Substitutions in a minibinder against Replication initiator A N-terminal domain-containing protein

The target was Replication initiator A N-terminal domain-containing protein, from Bacilli.

Target sequence: MSNKFYIEEQYKERFYQLPKVFFTNPIYKNISNDAKIAYAILRDRLELSILNKWVDADNAIYFIYTNETLENILNVSKPKVVKIKKELENANLLEQKRQGLNKPNMLYLMKPNVTNDDIYQLQQDDNIDKTSSDKEVKIFNFKR

Starting binder sequence: SENLSPEELLELERQRFKAYFKERNKEEYEAMPRENGLERPEGMSPEEWREYIIELAMSLYIFIPQPPQ

All structures and outcomes were computed by comparing predicted interfaces, and none was measured.

1. With Y20F, F21V and Y61K in place, the binder was predicted to bind far worse, and no reliable complex emerged. Binder Tyr61, on the strand, had rested against target Gln17, Pro19 and Arg43 and hydrogen bonded to that arginine, which a lysine might repel. On the binder's first helix, Tyr20 lost the hydroxyl that had reached the target Phe15 backbone, while Phe21 had only grazed target Gln17. The starting sequence remained the working design.

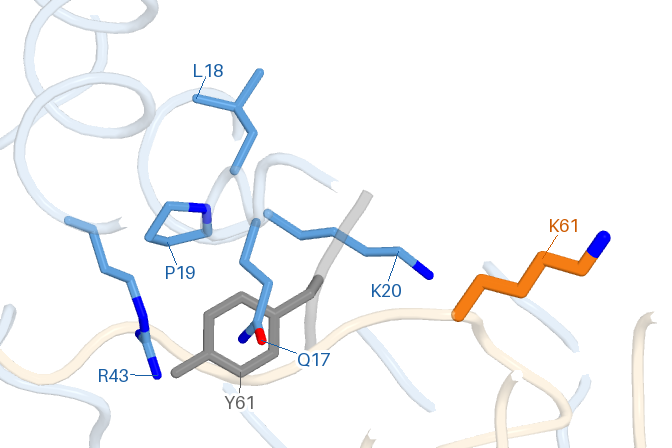
Y61K overlaid on the earlier pose, with the old side chain gray, the new one orange, and target residues including Gln17, Pro19 and Arg43 blue. Throughout, dashed lines are the polar contacts of just the one model drawn; the discussion ignores those that don't recur across predictions.

2. When edited by N25Y and M44F, the binder was expected to bind far less strongly, and it could not be placed with confidence. Binder Asn25, on the first helix, had hydrogen bonded to target Gln17 and Arg43, an arrangement a bulky tyrosine probably could not reproduce. Binder Met44, in a loop, had no stable target contact, though an indirect effect was possible.

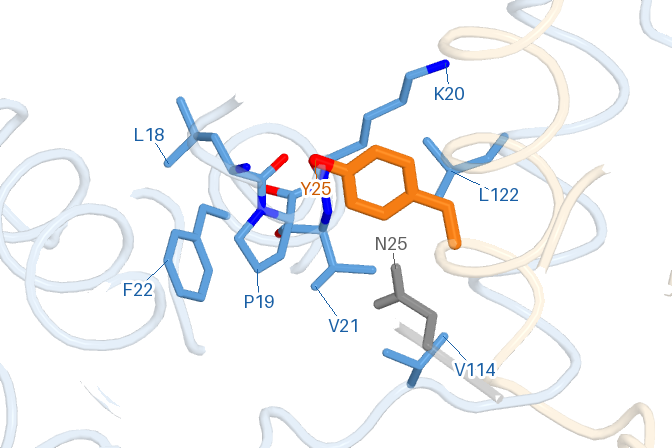
N25Y overlaid on the earlier pose, with target Leu18, Pro19 and Lys20.

3. Following N36L, Y61W and I62W, predicted binding was far weaker, with no dependable pose. Leucine could not supply the side-chain hydrogen bond from binder Asn36, at the end of the first helix, to target Asn116. The tryptophans may also have crowded the binder strand, where Ile62 had paired with the backbone of target Leu18 and packed against target Lys20 and Phe23.

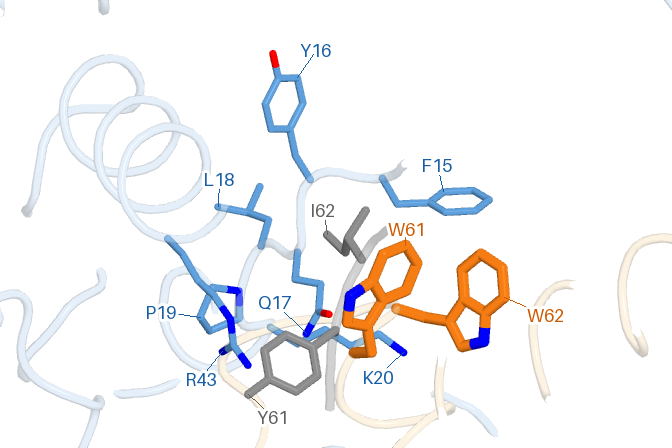
I62W and Y61W overlaid on the earlier pose, with target Gln17, Leu18, Lys20 and Arg43.

4. Much weaker binding was computed for E28Y and I64Y, and the binder's placement became uncertain. Binder Glu28, on the first helix, had formed a salt bridge with target Arg43, which neutral tyrosine could not replace. Binder Ile64 had met target Tyr16 through both backbone pairing and packing, and a larger ring may have disturbed that fit.

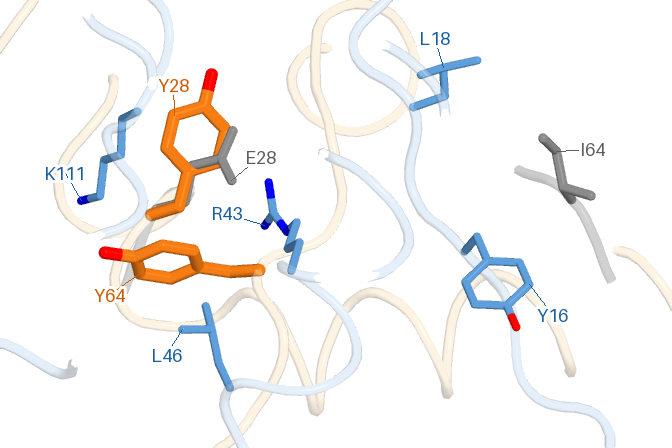
I64Y and E28Y overlaid on the earlier pose, with target Tyr16, Leu18 and Arg43.

5. With E28I and N36H in place, the binder was predicted to bind better. Binder His36 kept the hydrogen bonds to target Asn116 and extended its packing from target Ile119 to Thr115, Asn116 and Phe142. Binder Ile28 gave up the salt bridge, and binder Tyr61 also lost hold of target Arg43, while binder Pro41 and Trp49 settled against target Phe140. A ring able to pack and hydrogen bond plausibly outweighed the losses, though neither substitution was tested alone. Both entered the working design.

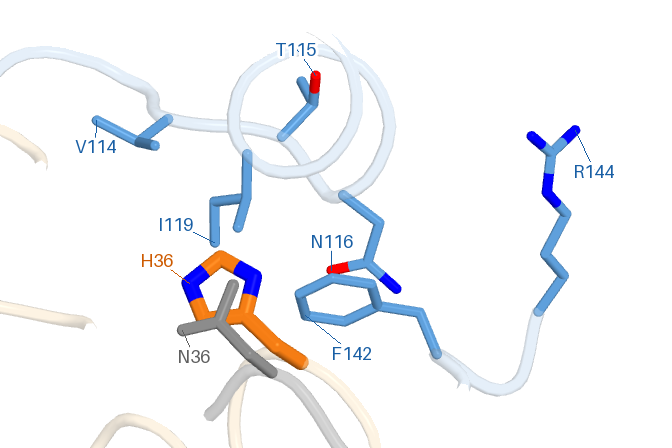
N36H with target Thr115, Asn116, Ile119 and Phe142.

6. Once edited by F17L, P41H and P65V, the binder was expected to bind far less strongly, and no convincing complex formed. Binder Phe17, on the first helix, and Pro65, on the strand, had both leaned on target Phe15, while binder loop residue Pro41 had touched target Phe140. Reshaping these aromatic contacts could have been costly, as could losing the stiffness of the prolines.

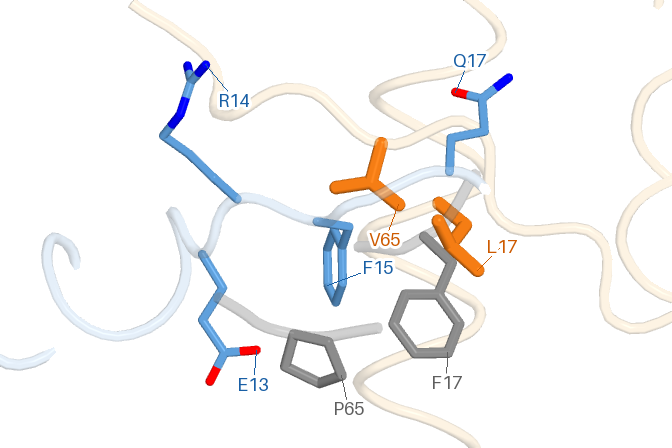
P65V and F17L overlaid on the earlier pose, with target Glu13, Arg14 and Phe15.

7. Following N25Y and P41F, modelled binding was far weaker, again without a trustworthy pose. The substitutions put at risk the hydrogen bonds from binder Asn25 to target Gln17 and Arg43, and the fit of binder Pro41 against target Phe140. N25Y had now fared badly with different partners, suggesting, without proving, that this position needed a small polar side chain.

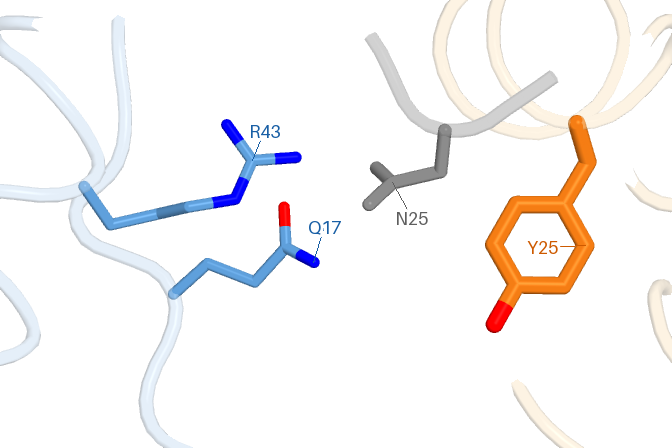
N25Y overlaid on the earlier pose, with target Gln17 and Arg43.

8. A large loss of binding was computed for E39W, M44R and F63E, leaving the pose unresolved. In the binder loop, Glu39 had made a salt bridge with target Lys143, and Met44 had by now come to rest on target Phe140. Binder strand residue Phe63 had covered target Phe15 and Gln17. Removing an ion pair while putting charges against aromatic surfaces was probably a poor match.

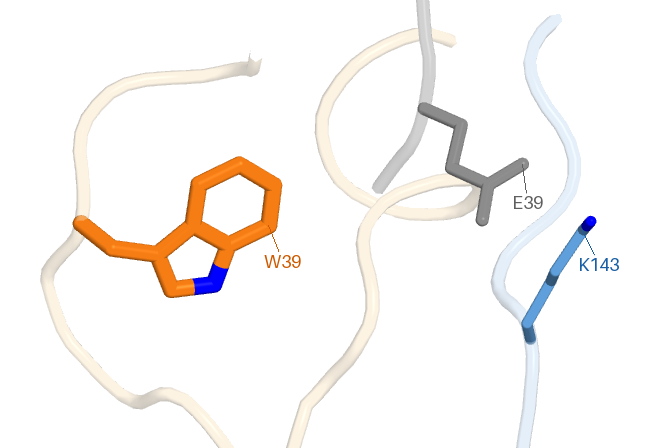
E39W overlaid on the earlier pose, with target Lys143.

9. With H36T and S59N in place, the binder was predicted to bind worse. Binder Thr36 retained the backbone hydrogen bond to target Asn116 and the contact with target Ile119, but lacked histidine's side-chain hydrogen bond and wider packing. Binder Asn59, on the second helix, added a side-chain hydrogen bond to target Lys20, apparently too little to compensate. Binder Trp49 also left target Phe140.

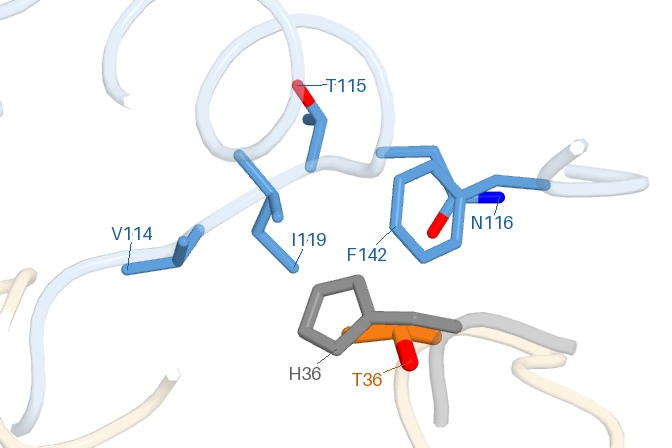
H36T with target Thr115, Asn116, Ile119 and Phe142.

10. When edited by Y20F and I28E, the binder was expected to bind more strongly. Binder Glu28 recovered its salt bridge with target Arg43, and binder Tyr61 again packed against and hydrogen bonded to that arginine. Binder Phe20 lost the hydrogen bond to the target Phe15 backbone, but stayed against target Arg14 and Phe15 and reached target Gln17. The rebuilt network around Arg43 was a likely explanation, although the effects were not separated. Both substitutions were carried forward.

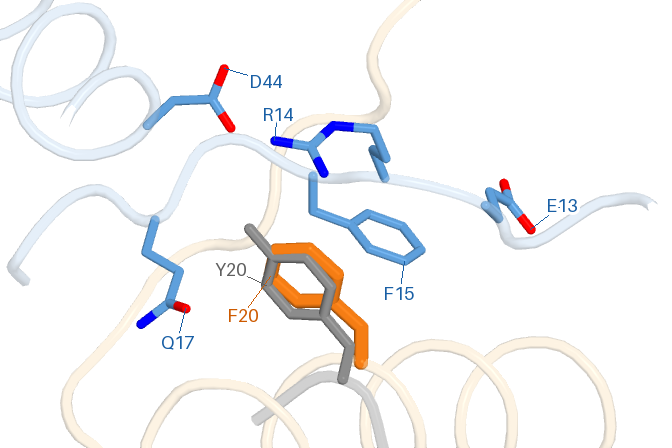
Y20F with target Arg14, Phe15 and Gln17.

11. Following E23D and L60P, predicted binding fell sharply, and the binder had no reliable placement. Binder Leu60, at the end of the second helix, had shared a backbone hydrogen bond with target Lys20. Proline lacks an amide hydrogen and restricts the backbone, so it may have distorted this junction with the strand. Binder Glu23, on the first helix, had only brushed target Lys12.

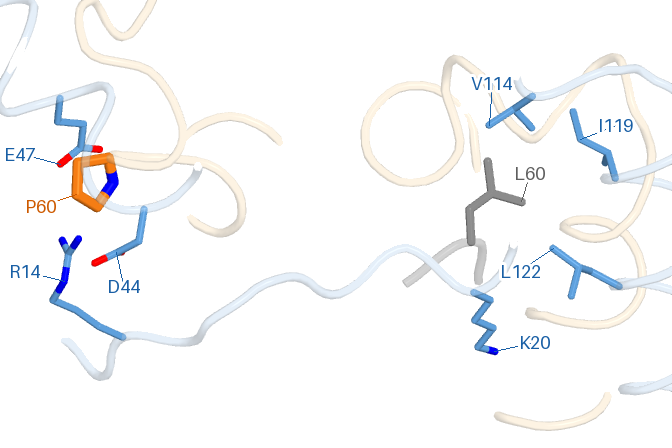
L60P overlaid on the earlier pose, with target Lys20, Ile119 and Leu122.

12. Far weaker binding was computed for S59D and I62Y, with no credible pose. Binder Ser59 had hydrogen bonded to target Lys20 and Gln123, and an aspartate there might have been repelled by nearby target Asp126. Binder Ile62 had fitted against target Leu18, Lys20 and Phe23, where tyrosine, like tryptophan in step 3, may have been too large.

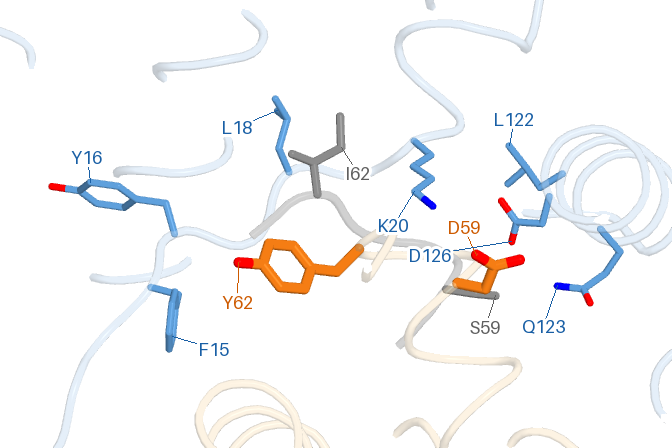
I62Y and S59D overlaid on the earlier pose, with target Leu18, Lys20, Gln123 and Asp126.

13. With E28W and F63V in place, the binder was modelled as binding worse. Binder Trp28 found no lasting contact to replace the salt bridge with target Arg43, and binder Tyr61 stopped packing against that arginine. Binder Val63 only skimmed target Phe15 and Tyr16, whereas phenylalanine had lain against target Phe15 and Gln17. Valine generally suits strands, but seemed too short here.

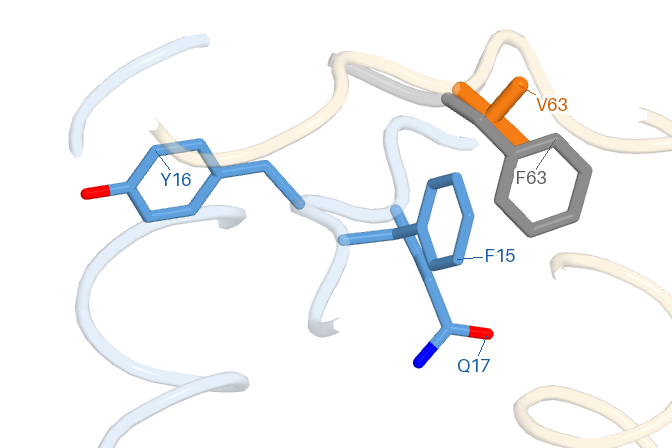
F63V with target Phe15, Tyr16 and Gln17.

14. Once edited by H36R, I62E and Q66F, the binder was expected to bind far less strongly, and its position was left in doubt. Glutamate brought a charge to the largely nonpolar site of binder Ile62, by target Leu18 and Phe23. Arginine may not have matched the fit of binder His36 at target Asn116, and phenylalanine could not keep the hydrogen bond from binder Gln66, just past the strand, to target Asp44. Any of these could have contributed.

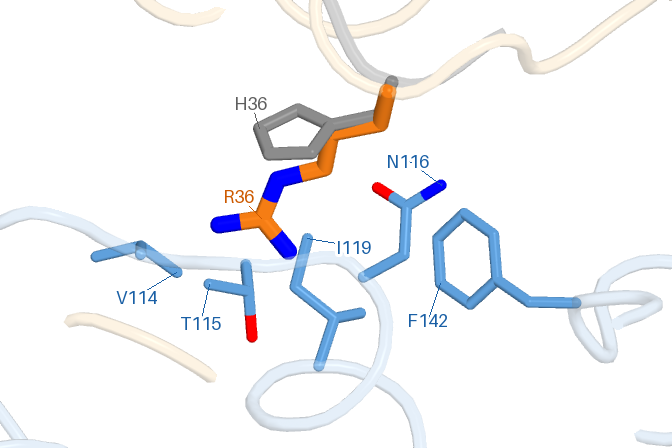
H36R overlaid on the earlier pose, with target Asn116, Ile119 and Phe142.

15. Following L10R, F17Q and R24H, all on the first helix, predicted binding was stronger. Binder Arg24 had formed a salt bridge with target Glu47 but sat close to the positive target Arg14. Binder His24 held Glu47 by a hydrogen bond instead, which plausibly relieved the repulsion. Binder Gln17 still lay against target Phe15, and binder position 10 had no steady contact before or after. Elsewhere, binder Glu39 gained a salt bridge with target Lys143. All three substitutions joined the working design, their individual shares unknown.

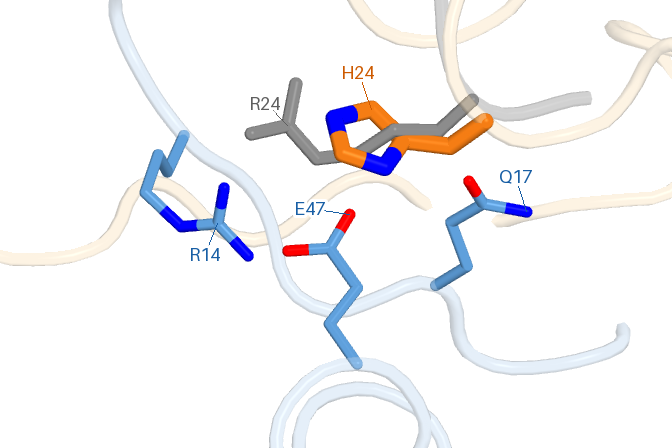
R24H with target Arg14, Gln17 and Glu47.

16. Essentially unaltered binding was computed for E13M and A19P, both on the first helix. Binder Glu13 had packed against target Phe15 while lying near the like charge of the target's own Glu13. Methionine made neither contact, so the lost packing and lost repulsion may have cancelled. Binder position 19 stayed out of the interface as either residue. Neither substitution was kept.

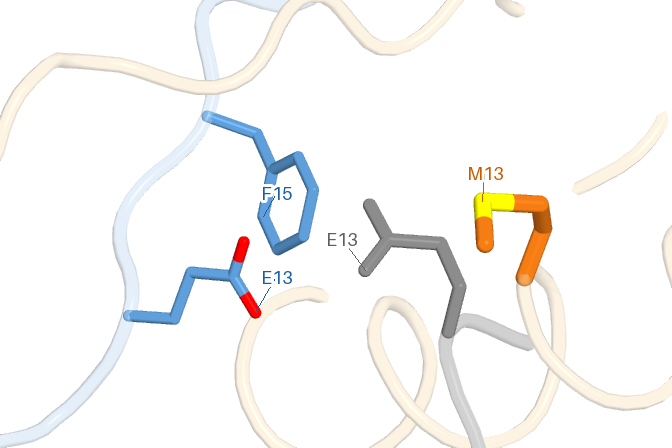
Binder E13M with target Glu13 and Phe15.

17. With S59Y and Q66W in place, the binder was predicted to bind worse. Binder Tyr59 made packing contacts and hydrogen bonds with target Leu122, Gln123 and Asp126, but its helix neighbour Leu56 lost target Ile119 and Gln123. Binder Trp66 kept the backbone pairing with target Arg14 and packed against target Asp44, yet lost glutamine's hydrogen bonds to Asp44 and the target Phe15 backbone. The added bulk seemed to displace more useful contacts than it supplied.

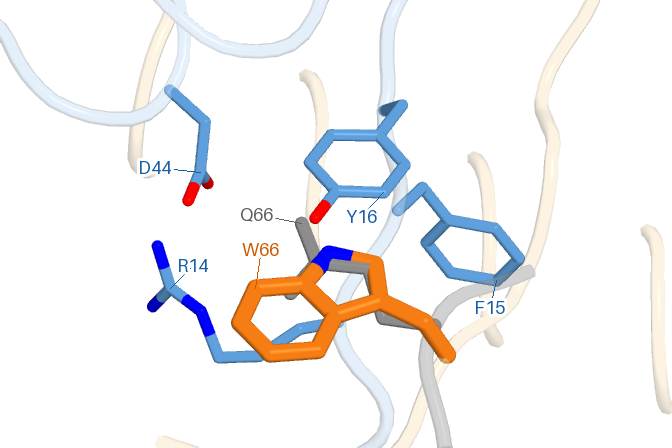
Q66W with target Arg14, Phe15, Tyr16 and Asp44.

18. When edited by E13Y and Q17F, the binder was expected to bind far less strongly, and no dependable complex was obtained. Binder Glu13 and Gln17 had both touched target Phe15. Earlier working designs had accommodated Phe17, so the tyrosine, or crowding between rings a helical turn apart, was the likelier cause. The contacts could not settle this.

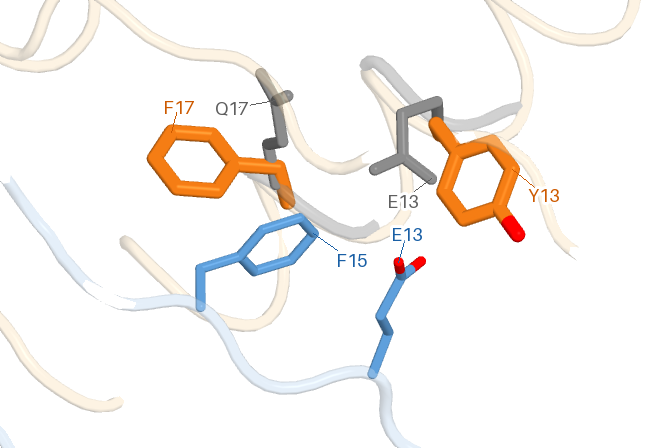
Binder E13Y and Q17F overlaid on the earlier pose, with target Glu13 and Phe15.

19. Following F20Y and Q66I, the binder was predicted to bind about as strongly as before. Binder Tyr20 regained its hydrogen bond to the target Phe15 backbone. Binder Ile66 lost the side-chain hydrogen bonds to that backbone and to target Asp44, but preserved the packing and the backbone pairing with target Arg14. The changes may have offset each other, or each may have mattered little. Neither was carried forward.

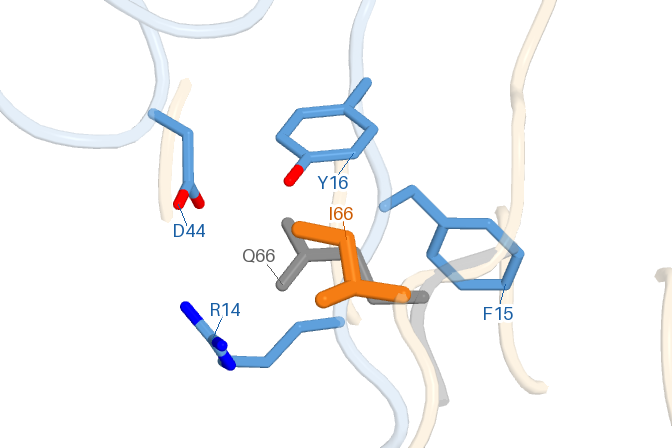
Q66I with target Arg14, Phe15, Tyr16 and Asp44.

The best design overall was the working design from step 15, which was predicted to bind far better than the start. It carried L10R, F17Q, Y20F, R24H and N36H, with position 28 back at its original glutamate.

Final binder sequence: SENLSPEELRELERQRQKAFFKEHNKEEYEAMPREHGLERPEGMSPEEWREYIIELAMSLYIFIPQPPQ

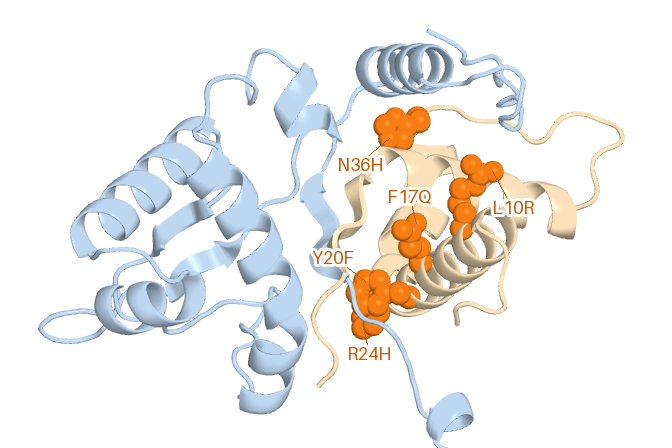
The whole final complex, with the target pale blue, the binder pale orange and the side chains that differ from the start as orange spheres.

The predictions favored a binder whose residues 60, 62, 64 and 66 paired backbone to backbone with target Lys20, Leu18, Tyr16 and Arg14. Along that stretch of the binder, they preferred isoleucine at 62 and 64, tyrosine at 61, and phenylalanine at 63 to cover target Phe15. Binder position 66 suited glutamine, which reached target Asp44, although isoleucine was tolerated alongside Tyr20.

On the binder's first helix, the predictions favored an aromatic ring at 20, with Asn25 and Glu28 joining Tyr61 around target Arg43. The best design had histidine at 24, reaching target Glu47 without placing an arginine beside target Arg14, and histidine at 36, combining hydrogen bonds to target Asn116 with packing against target Ile119. Binder Leu38, Pro41, Trp49, Tyr52 and Leu56 gave nonpolar cover to target Phe140 and Phe142, binder Glu39 met target Lys143, and a small serine suited binder position 59.

The changes to avoid, by these predictions, were charges at binder positions 61 to 63, large rings at 25, 59, 62 or 64, a short side chain at 63, and proline at 60. Each was tried only alongside other substitutions, so these cautions were inferences, best supported where poor outcomes recurred, as at positions 25 and 62.